# Nanobody variants against a GatB/YqeY domain-containing protein

The target is a bacterial GatB/YqeY domain-containing protein.

Target sequence: MTLVNNIQSTMQAAMKSGDSDRVRTLRTLLAKLKEKSIEKGDDLNDGEIIKVFQTAAKQRKESAEMYEKGGRNELAEAELNELAIIEEYLPNQMSKEALAEIVDSVINETGAESMQDMGKVMPEVMKRVAGQADGSTVQELVRTRLSG

Starting nanobody, numbered sequentially along its chain: QVQLVETGGGLVQPGGSLRLSCTASGFTFSTYAPRWVRQAPGKGLEWLSGITSKYGLTTYADSVKGRFTISRDNAKNTLYLQMNSLQPDDTAVYFCAASYRYIDSVSGEFRSTNYWGQGTQVTVSS

Predicted complex (target, then binder):
């Protein structure tokens, strides 16, 4: 079952059970996926779908933080509820140990020895982590491995 | 090997409280999305509560919101469910589960692996 079909099926079940937050959240995301598919001129693969969801999650997290700072806790809670729904479709974050293994493997395979090699290490690591580690976390670890 | 073990079930009177524990072994608990699910006699599985994987947000089914509290202690690899104001219709086998979602490197497809405990019986009866 494709990720899109799973999302549509889950939304239909949420409509039947009266889970209005889930319906609204998923409907918004499906509309965004259709928009991106039209821009691409083709169906989105799972990685592209997950990227859309990651952006939506980041936006909800940032909005919740803004509302908390402004004392608008009920609005922050609404954003966090949507974030929790979106997060159901995101890959889990990989462990620090799993990330280190990928980084070390890529450094070994590319022959990277210094910070000047960052440009050949980072793209390959980011490809392999497939959204399961933040770019800043990866960059810091790669820098640590290559500096010294 | 991967294992989830629930404890803390038992017999309790209506209005009472129980605290369930689920101890994980064989995987890095903090990277998984843990949850509680129950199955009442003759009924299907009912999701109760979960903690999201990246941002650690707690979520609840309407049937238990306000009465049940999920929490976890990653240092002890343990998930908890505090159950208050228990009623006879809360009688069920309670399962701990954990989900790992990833993109399969071979197929490129989004996948989910789920681990389940054996369950612990909770009976609410006078």
């Amino acid at each position: 079952m494709t990720l899109v079909n799973n999302i549509q099926s889950t939304m239909q079940a949420a409509m039947k059970s009266g889970d209005s937050d889930r319906v609204r959240t998923l409907r918004t995301l499906l509309a965004k996926l259709k928009e991106k598919s039209i821009e691409k001129g083709d169906d989105l693969n799972d990685g592209e779908i997950i990227k859309v969801f990651q952006t939506a999650a980041k936006q909800r997290k940032e909005s919740a933080e803004m509302y908390e700072k402004g004392g608008r806790n009920e609005l922050a809670e609404a954003e966090l509820n949507e974030l929790a729904i979106i997060e159901e479709y995101l890959p889990n974050q990989m462990s620090k140990e799993a990330l280190a293994e990928i980084v070390d493997s890529v450094i070994n395979e590319t022959g990277a020895e210094s910070m000047q090699d960052m440009g050949k290490v980072m793209p390959e690591v980011m490809k392999r982590v497939a959204g399961q580690a933040d770019g800043s976390t990866v960059q810091e670890l790669v820098r640590t491995r290559l500096s010294g | 090997q991967v294992q989830l073990v629930e404890t803390g079930g038992g017999l309790v009177q209506p209005g009472g409280s129980l605290r369930l524990s689920c101890t994980a072994s064989g995987f890095t608990f903090s990277t998984y999305a843990p949850r509680w699910v129950r199955q009442a006699p003759g009924k299907g599985l009912e999701w109760l509560s979960g903690i999201t994987s990246k941002y650690g947000l707690t979520t609840y089914a309407d049937s238990v919101k306000g009465r049940f509290t999920i929490s976890r202690d990653n240092a002890k690899n343990t998930l908890y469910l505090q159950m208050n104001s228990l009623q006879p219709d809360d009688t069920a086998v309670y399962f701990c589960a954990a989900s790992y979602r990833y993109i399969d490197s071979v197929s490129g497809e989004f996948r989910s692996t789920n681990y389940w405990g054996q369950g612990t019986q909770v009976t609410v009866s006078s």

Every structure and binding outcome here comes from prediction, and nothing has been measured.

## Round 1: F110E

The starting nanobody is the first template, the design on which changes are made. Its Phe110, in CDR3, rests against the target's Leu3, Asp46, Ile50, Tyr89, Leu90 and Pro91. With glutamate there, predicted affinity decreases sharply. No reliable binding pose emerges, probably because a negative charge suits neither this mostly hydrophobic patch nor the nearby Asp46.

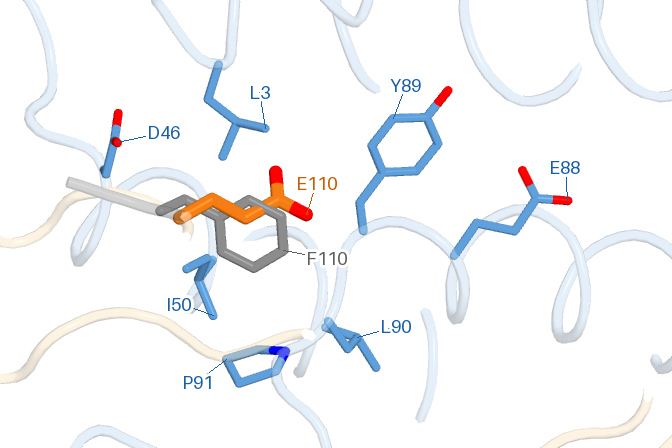
F110E laid onto the template's pose, with the old side chain gray, the new one orange and target residues, including Leu3, Asp46 and Ile50, blue. Only one of the repeated predictions is pictured each time, with dashes for its possible hydrogen bonds; some don't hold up in repeat predictions, and the text doesn't count them.

## Round 2: G56Y and I103T

Gly56 in CDR2 only grazes target Glu87, while Ile103 in CDR3 lies against target Ile50 and Ala130. The pair comes out far behind in the prediction, with no dependable pose. Tyrosine may crowd CDR2, or threonine may weaken a hydrophobic contact.

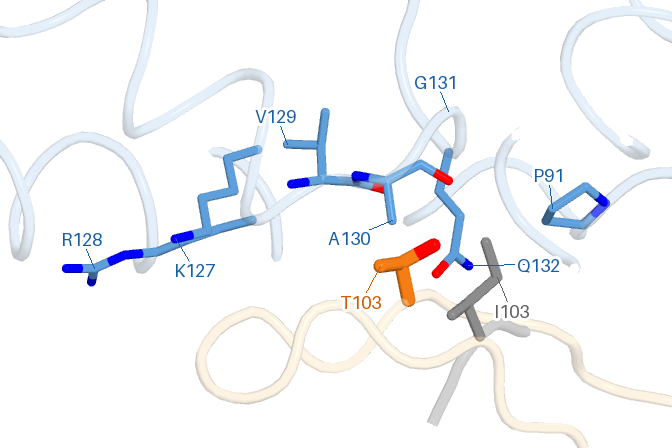
I103T laid onto the template's pose, near target Pro91, Ala130 and Gln132.

## Round 3: Y100T

Tyr100 in CDR3 leans on target Asn92 and hydrogen-bonds to target Gln132. Threonine brings a large decrease in predicted affinity, and the nanobody cannot be placed with confidence. Although threonine keeps a hydroxyl, it probably lacks the reach and surface of the ring.

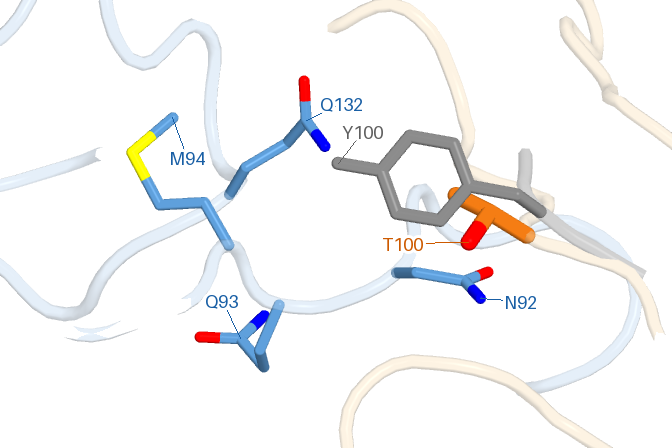
Y100T laid onto the template's pose, with target Asn92, Gln93, Met94 and Gln132.

## Round 4: F110V

Valine replaces Phe110, whose ring spans the target patch around Leu3, Ile50 and Tyr89. Predicted affinity increases, and this variant becomes the template. Val110 touches only target Asp46 and Ile50, so the contacts do not explain the gain. A smaller aliphatic group may be easier to accommodate.

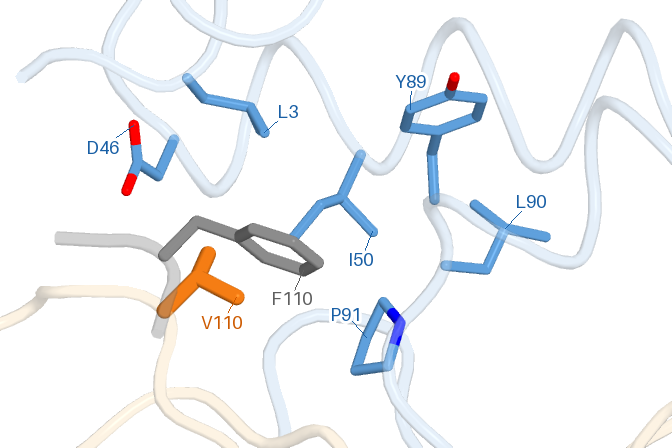
F110V among target Leu3, Asp46, Ile50 and Tyr89.

## Round 5: T59F and R101V

Thr59 in CDR2 brushes target Ala84. Arg101 in CDR3 initially hydrogen-bonds to the backbone of target Glu87, Glu88 and Leu90, but in the current template it keeps only its main-chain bonds to target Asn92. Predicted affinity decreases steeply, and no convincing pose remains. Branched valine may disturb the main-chain pairing, though the bulk of Phe59 could also be responsible.

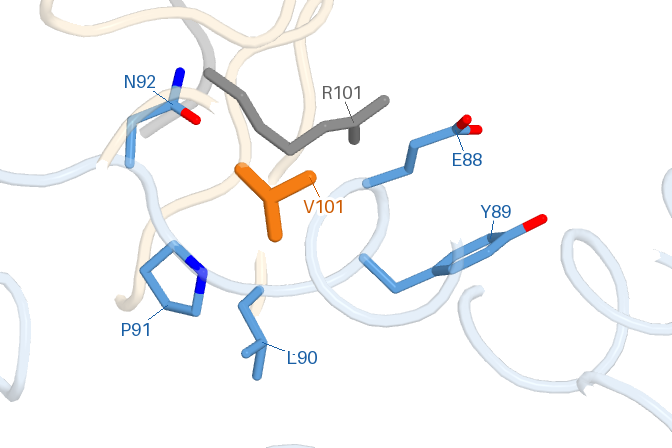
R101V beside target residues Glu88 to Asn92.

## Round 6: Y32Q and Y55F

Tyr32 in CDR1 has only a glancing contact with target Asn92. Tyr55 in CDR2 sits against target Lys61, Leu83 and Glu87, with its backbone hydrogen-bonded to Glu87. The prediction puts this variant far behind and gives it no trustworthy pose. The Tyr55 hydroxyl may matter beside these charged residues, or Tyr32 may support the binder's loops.

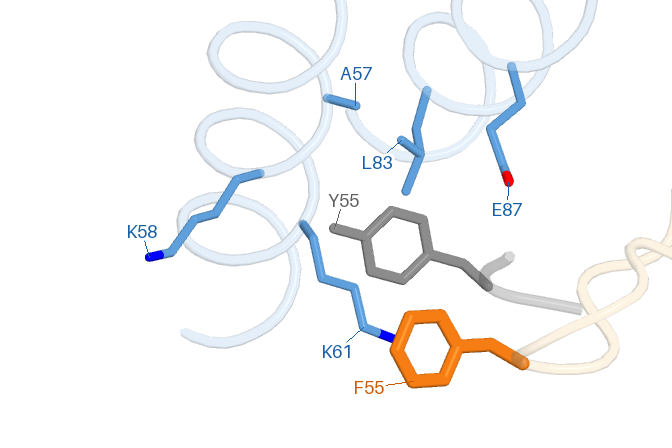
Y55F laid onto the template's pose, near target Lys61, Leu83 and Glu87.

## Round 7: T28L and R101M

Thr28 in CDR1 touches target Ser95, and Arg101 pairs through its backbone with target Asn92. Predicted affinity decreases greatly. Leu28 has no lasting target contact, while Met101 keeps the pairing and lies against target Tyr89 and Pro91. Nonpolar packing may be a poor substitute for a polar group at 101, but the lost Ser95 contact could contribute.

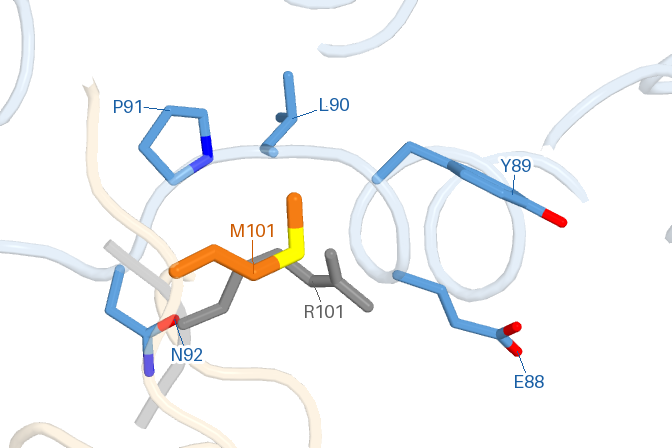
R101M with target Tyr89, Pro91 and Asn92.

## Round 8: R101K and Y102V

These changes affect CDR3 neighbors: Arg101, paired with target Asn92, and Tyr102, which skims target Pro91 and Gln132. The variant comes out behind in the prediction. Lys101 keeps the pairing, touches Pro91 and hydrogen-bonds to the backbone of target Glu88, while Val102 remains peripheral. CDR3 gains contacts elsewhere, but binder Thr31, Ser53 and Lys54 lose their packing on target Ser95, Asn92 and Gln93, suggesting an unfavorable shift along that loop.

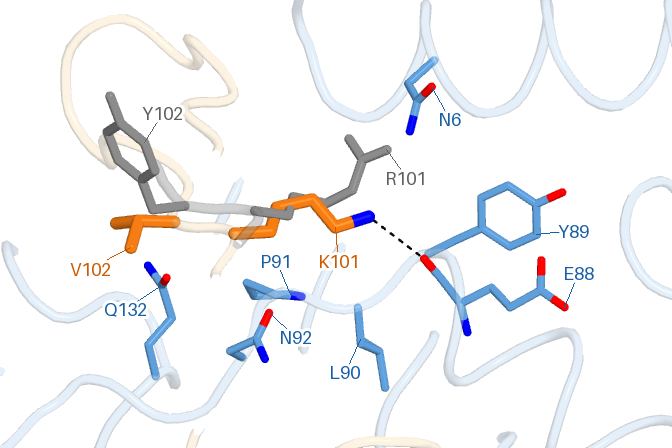
R101K and Y102V near target Glu88, Pro91, Asn92 and Gln132.

## Round 9: R101H and I103L

Histidine replaces Arg101 opposite target Asn92, and leucine replaces Ile103 on target Ile50 and Ala130. A large decrease in predicted affinity follows. Without a credible pose the cause is uncertain, but either a ring at 101 or different branching at 103 could unsettle CDR3.

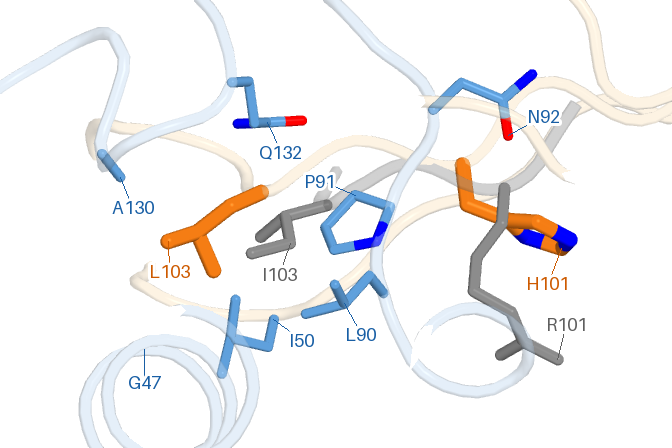
R101H and I103L with target Ile50, Pro91, Asn92 and Ala130.

## Round 10: S53A and R101N

Ser53 in CDR2 rests on target Asn92, the residue that pairs with the backbone of binder Arg101. This combination comes out ahead in the prediction, and both changes join Val110 in the template. Asn101 retains the pairing, contacts target Pro91 and hydrogen-bonds to the backbone of target Glu88 and Leu90. Ala53 makes a backbone hydrogen bond to target Glu87, and binder Tyr100 gains a bond to the backbone of target Gln93.

A short amide plausibly suits the backbone groups exposed where the target's helix ends, although its effect cannot be separated from that of S53A.

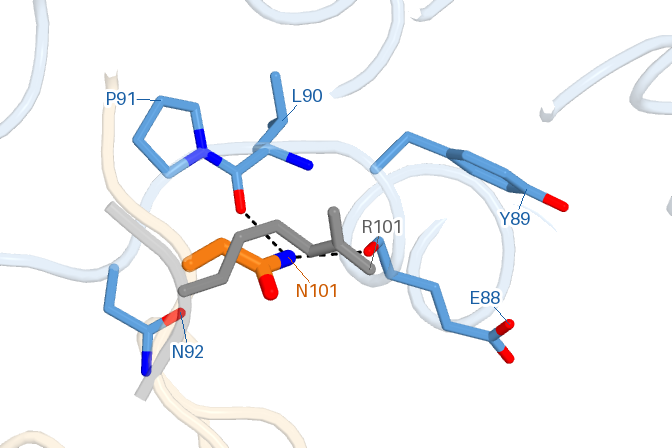
R101N beside target Glu88, Leu90, Pro91 and Asn92.

## Round 11: V106E

Val106 in CDR3 has no persistent contact with the target. Predicted affinity is essentially unchanged with glutamate, and the template keeps valine. Glu106 also stays clear of the target, which probably explains why its charge is tolerated.

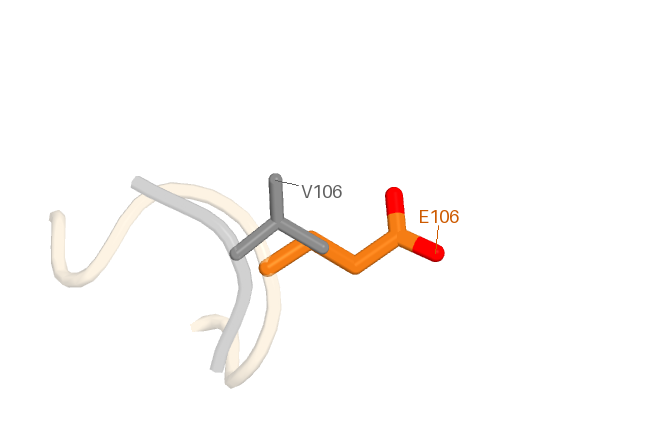
V106E, with no target residue close enough to be drawn.

## Round 12: K54R and V110L

Lys54 in CDR2 forms a salt bridge with target Asp134, touches Gln93 and bonds through its backbone to Glu87. Val110 touches target Ile50 and bonds through its backbone to Asp46. Predicted affinity increases, and the template takes both changes.

Arg54 keeps lysine's contacts and adds hydrogen bonds to target Gln93 and the backbone of Pro91 and Gly131. Leu110 extends to target Leu3, Tyr89 and Pro91, while binder Tyr100 loses its bond to Gln93. The gain may reflect arginine's extra hydrogen-bond donors, leucine's fuller coverage of the hydrophobic patch, or both.

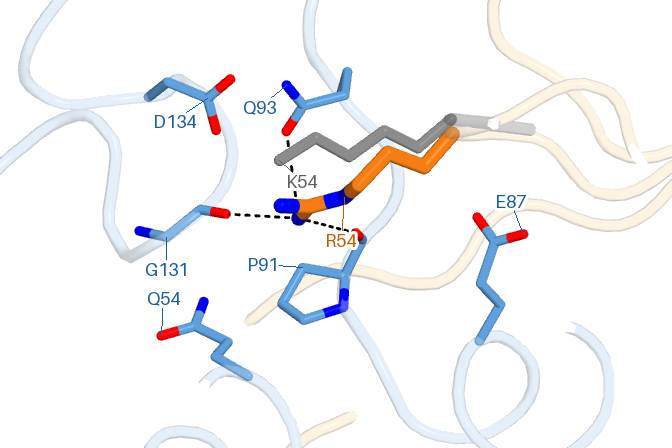
K54R with target Pro91, Gln93, Gly131 and Asp134.

## Round 13: L57V and N101Y

Leu57 in CDR2 lies on the target helix at Leu83 and Ala84, and Asn101 bonds to the backbone of target Glu88 and Leu90. The variant falls far behind in the prediction. Val57 still covers the helix, but Tyr101 keeps only the main-chain bonds to target Asn92. Binder Ile103 and Leu110 also lose contacts, so the large ring may displace CDR3.

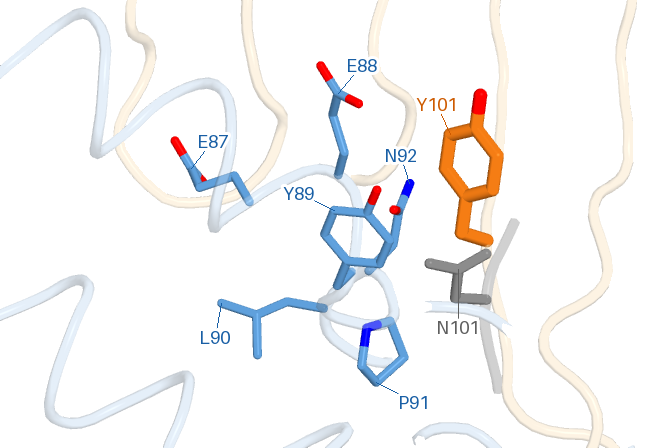
N101Y beside target residues Glu87 to Asn92.

## Round 14: R54L and L110R

Arg54 holds a polar network around target Gln93 and Asp134, while Leu110 covers target Leu3, Ile50, Tyr89 and Pro91. Swapping them leaves the prediction about level, and the template stays. Leu54 loses the salt bridge and side-chain hydrogen bonds but still touches Gln93. Arg110 keeps much of the packing and bonds to the backbone of target Glu88 and Tyr89. A gain at one site may offset a loss at the other.

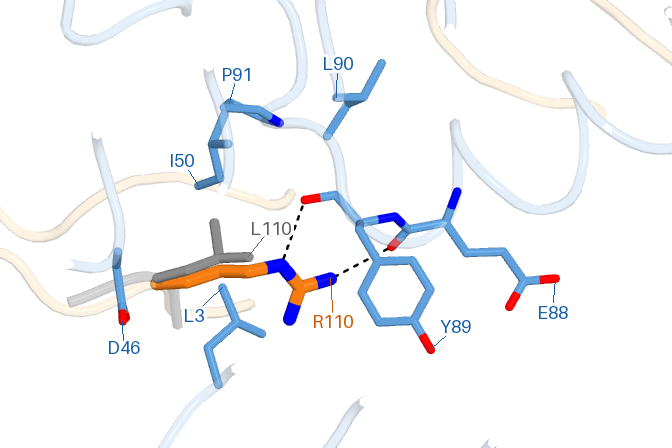
L110R among target Leu3, Asp46, Ile50, Glu88 and Tyr89.

## Round 15: N101Y and G108K

Tyrosine again replaces Asn101 at the end of the target helix, now alongside lysine for CDR3's Gly108, which scarcely reaches target Asp46. Predicted affinity decreases sharply. Lys108 remains marginal, while Tyr101 gives up the contacts with target Glu88, Leu90 and Pro91. Similar losses with different partner changes point toward Tyr101, though it is never tested alone.

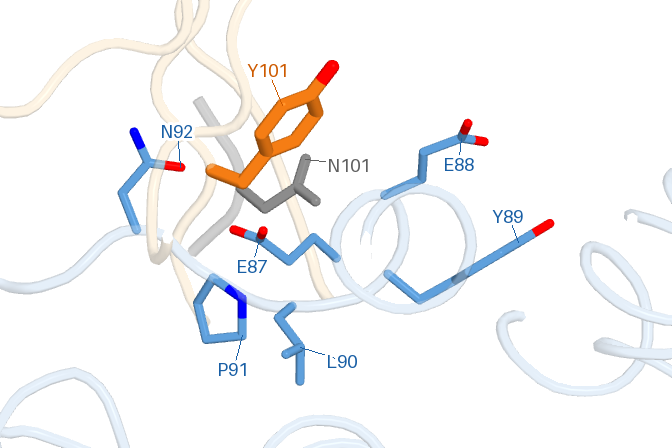
N101Y with target Glu88, Leu90, Pro91 and Asn92.

## Round 16: R54A and E109Y

Arg54 bridges to target Asp134 and bonds to Pro91, Gln93 and Gly131, whereas Glu109 in CDR3 just brushes target Asp46. This pair comes out behind in the prediction. Ala54 retains only its backbone bond to target Glu87, and Tyr109 reaches target Thr2. Smaller contacts shift elsewhere, but the likeliest cost is losing arginine's network without enough compensation.

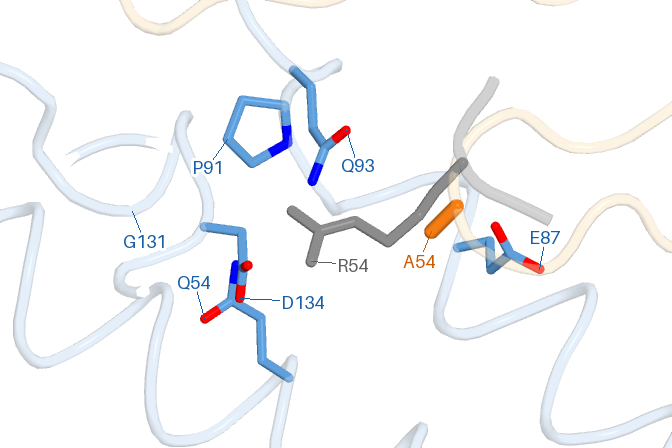
R54A with target Glu87, Gln93, Gly131 and Asp134.

## Round 17: Y55R and E109Y

Tyr55 nestles against target Lys61, Leu83 and Glu87, and Glu109 sits at the fringe near target Asp46. Predicted affinity decreases by a wide margin. Arg55 keeps the same neighbors and forms a salt bridge with Glu87, while Tyr109 rests on Asp46. However, binder positions 54 and 55 both lose their backbone bonds to Glu87. The salt bridge may not repay that loss, especially beside the positive Lys61.

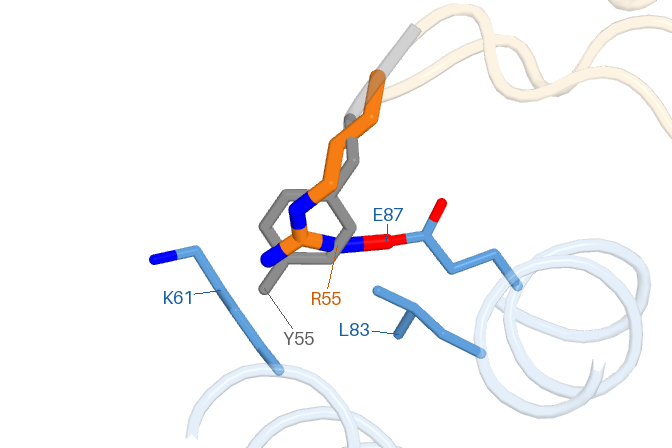
Y55R with target Lys61, Leu83 and Glu87.

## Round 18: T31L and I103W

Thr31 in CDR1 touches target Ser95 and bonds through its backbone to Asn92. Ile103 sits among target Ile50, Pro91 and Ala130. The prediction places the variant behind the template. Leu31 adds contacts with target Gln93 and Met94, but Trp103 moves to target Leu3 and Asp46, and binder Leu110 loses its bond to Asp46. Tryptophan is probably too large for isoleucine's site.

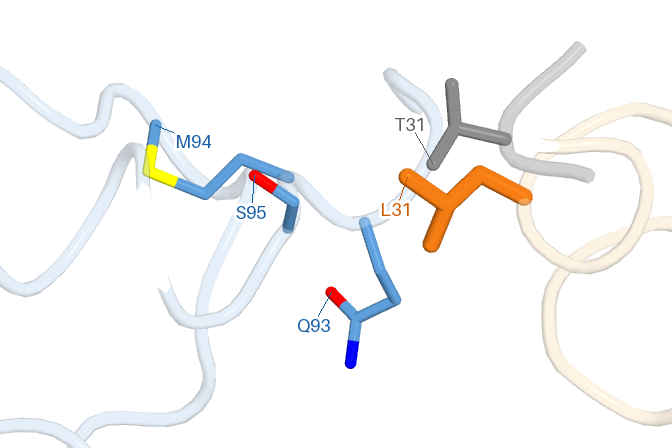
T31L beside target Gln93, Met94 and Ser95.

## The resulting design

The best design is the template from round 12, which differs from the start by S53A, K54R, R101N and F110L. It comes out far ahead of the start in the prediction, and its interface is modelled with moderate confidence.

Its sequence: QVQLVETGGGLVQPGGSLRLSCTASGFTFSTYAPRWVRQAPGKGLEWLSGITARYGLTTYADSVKGRFTISRDNAKNTLYLQMNSLQPDDTAVYFCAASYNYIDSVSGELRSTNYWGQGTQVTVSS

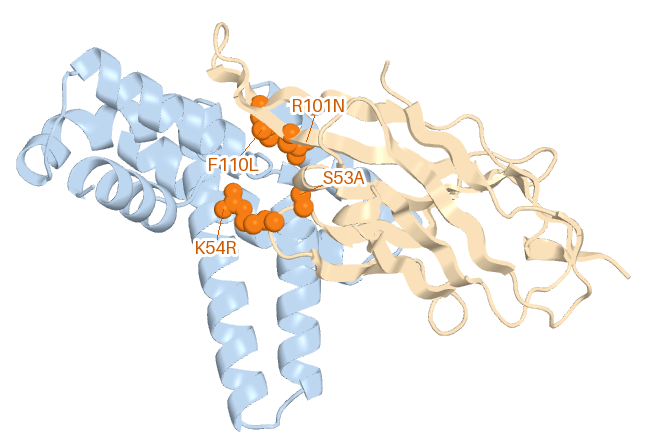
The whole complex, with the target pale blue, the binder pale orange and the side chains that differ from the start as orange spheres.

## What this target wants from a binder

The predictions favor a binder that grips the target's helix end and following loop, from Glu87 to Gln93. At binder position 101 they prefer a short polar side chain, asparagine, that bonds to the target backbone while its own main chain pairs with Asn92. Variants with valine, methionine, histidine, tyrosine or lysine there all fall behind, though every substitution at 101 comes with a second change.

Elsewhere in CDR3, the predictions favor tyrosine at 100, isoleucine at 103 and an aliphatic residue at 110, facing target Ile50. Arginine at 110 is tolerated in combination with Leu54. In CDR2 they favor a long hydrogen-bond donor at 54, reaching target Gln93 and Asp134, with Tyr55 and Leu57 on the helix and the backbone bonds to target Glu87 intact.

The clearest changes to avoid are glutamate at 110 and threonine at 100, each of which sharply lowers predicted affinity alone. Paired changes also argue against replacing Tyr55 or Ile103, or trimming Arg54 to alanine. Added contacts do not by themselves raise predicted affinity, particularly when these central ones are lost.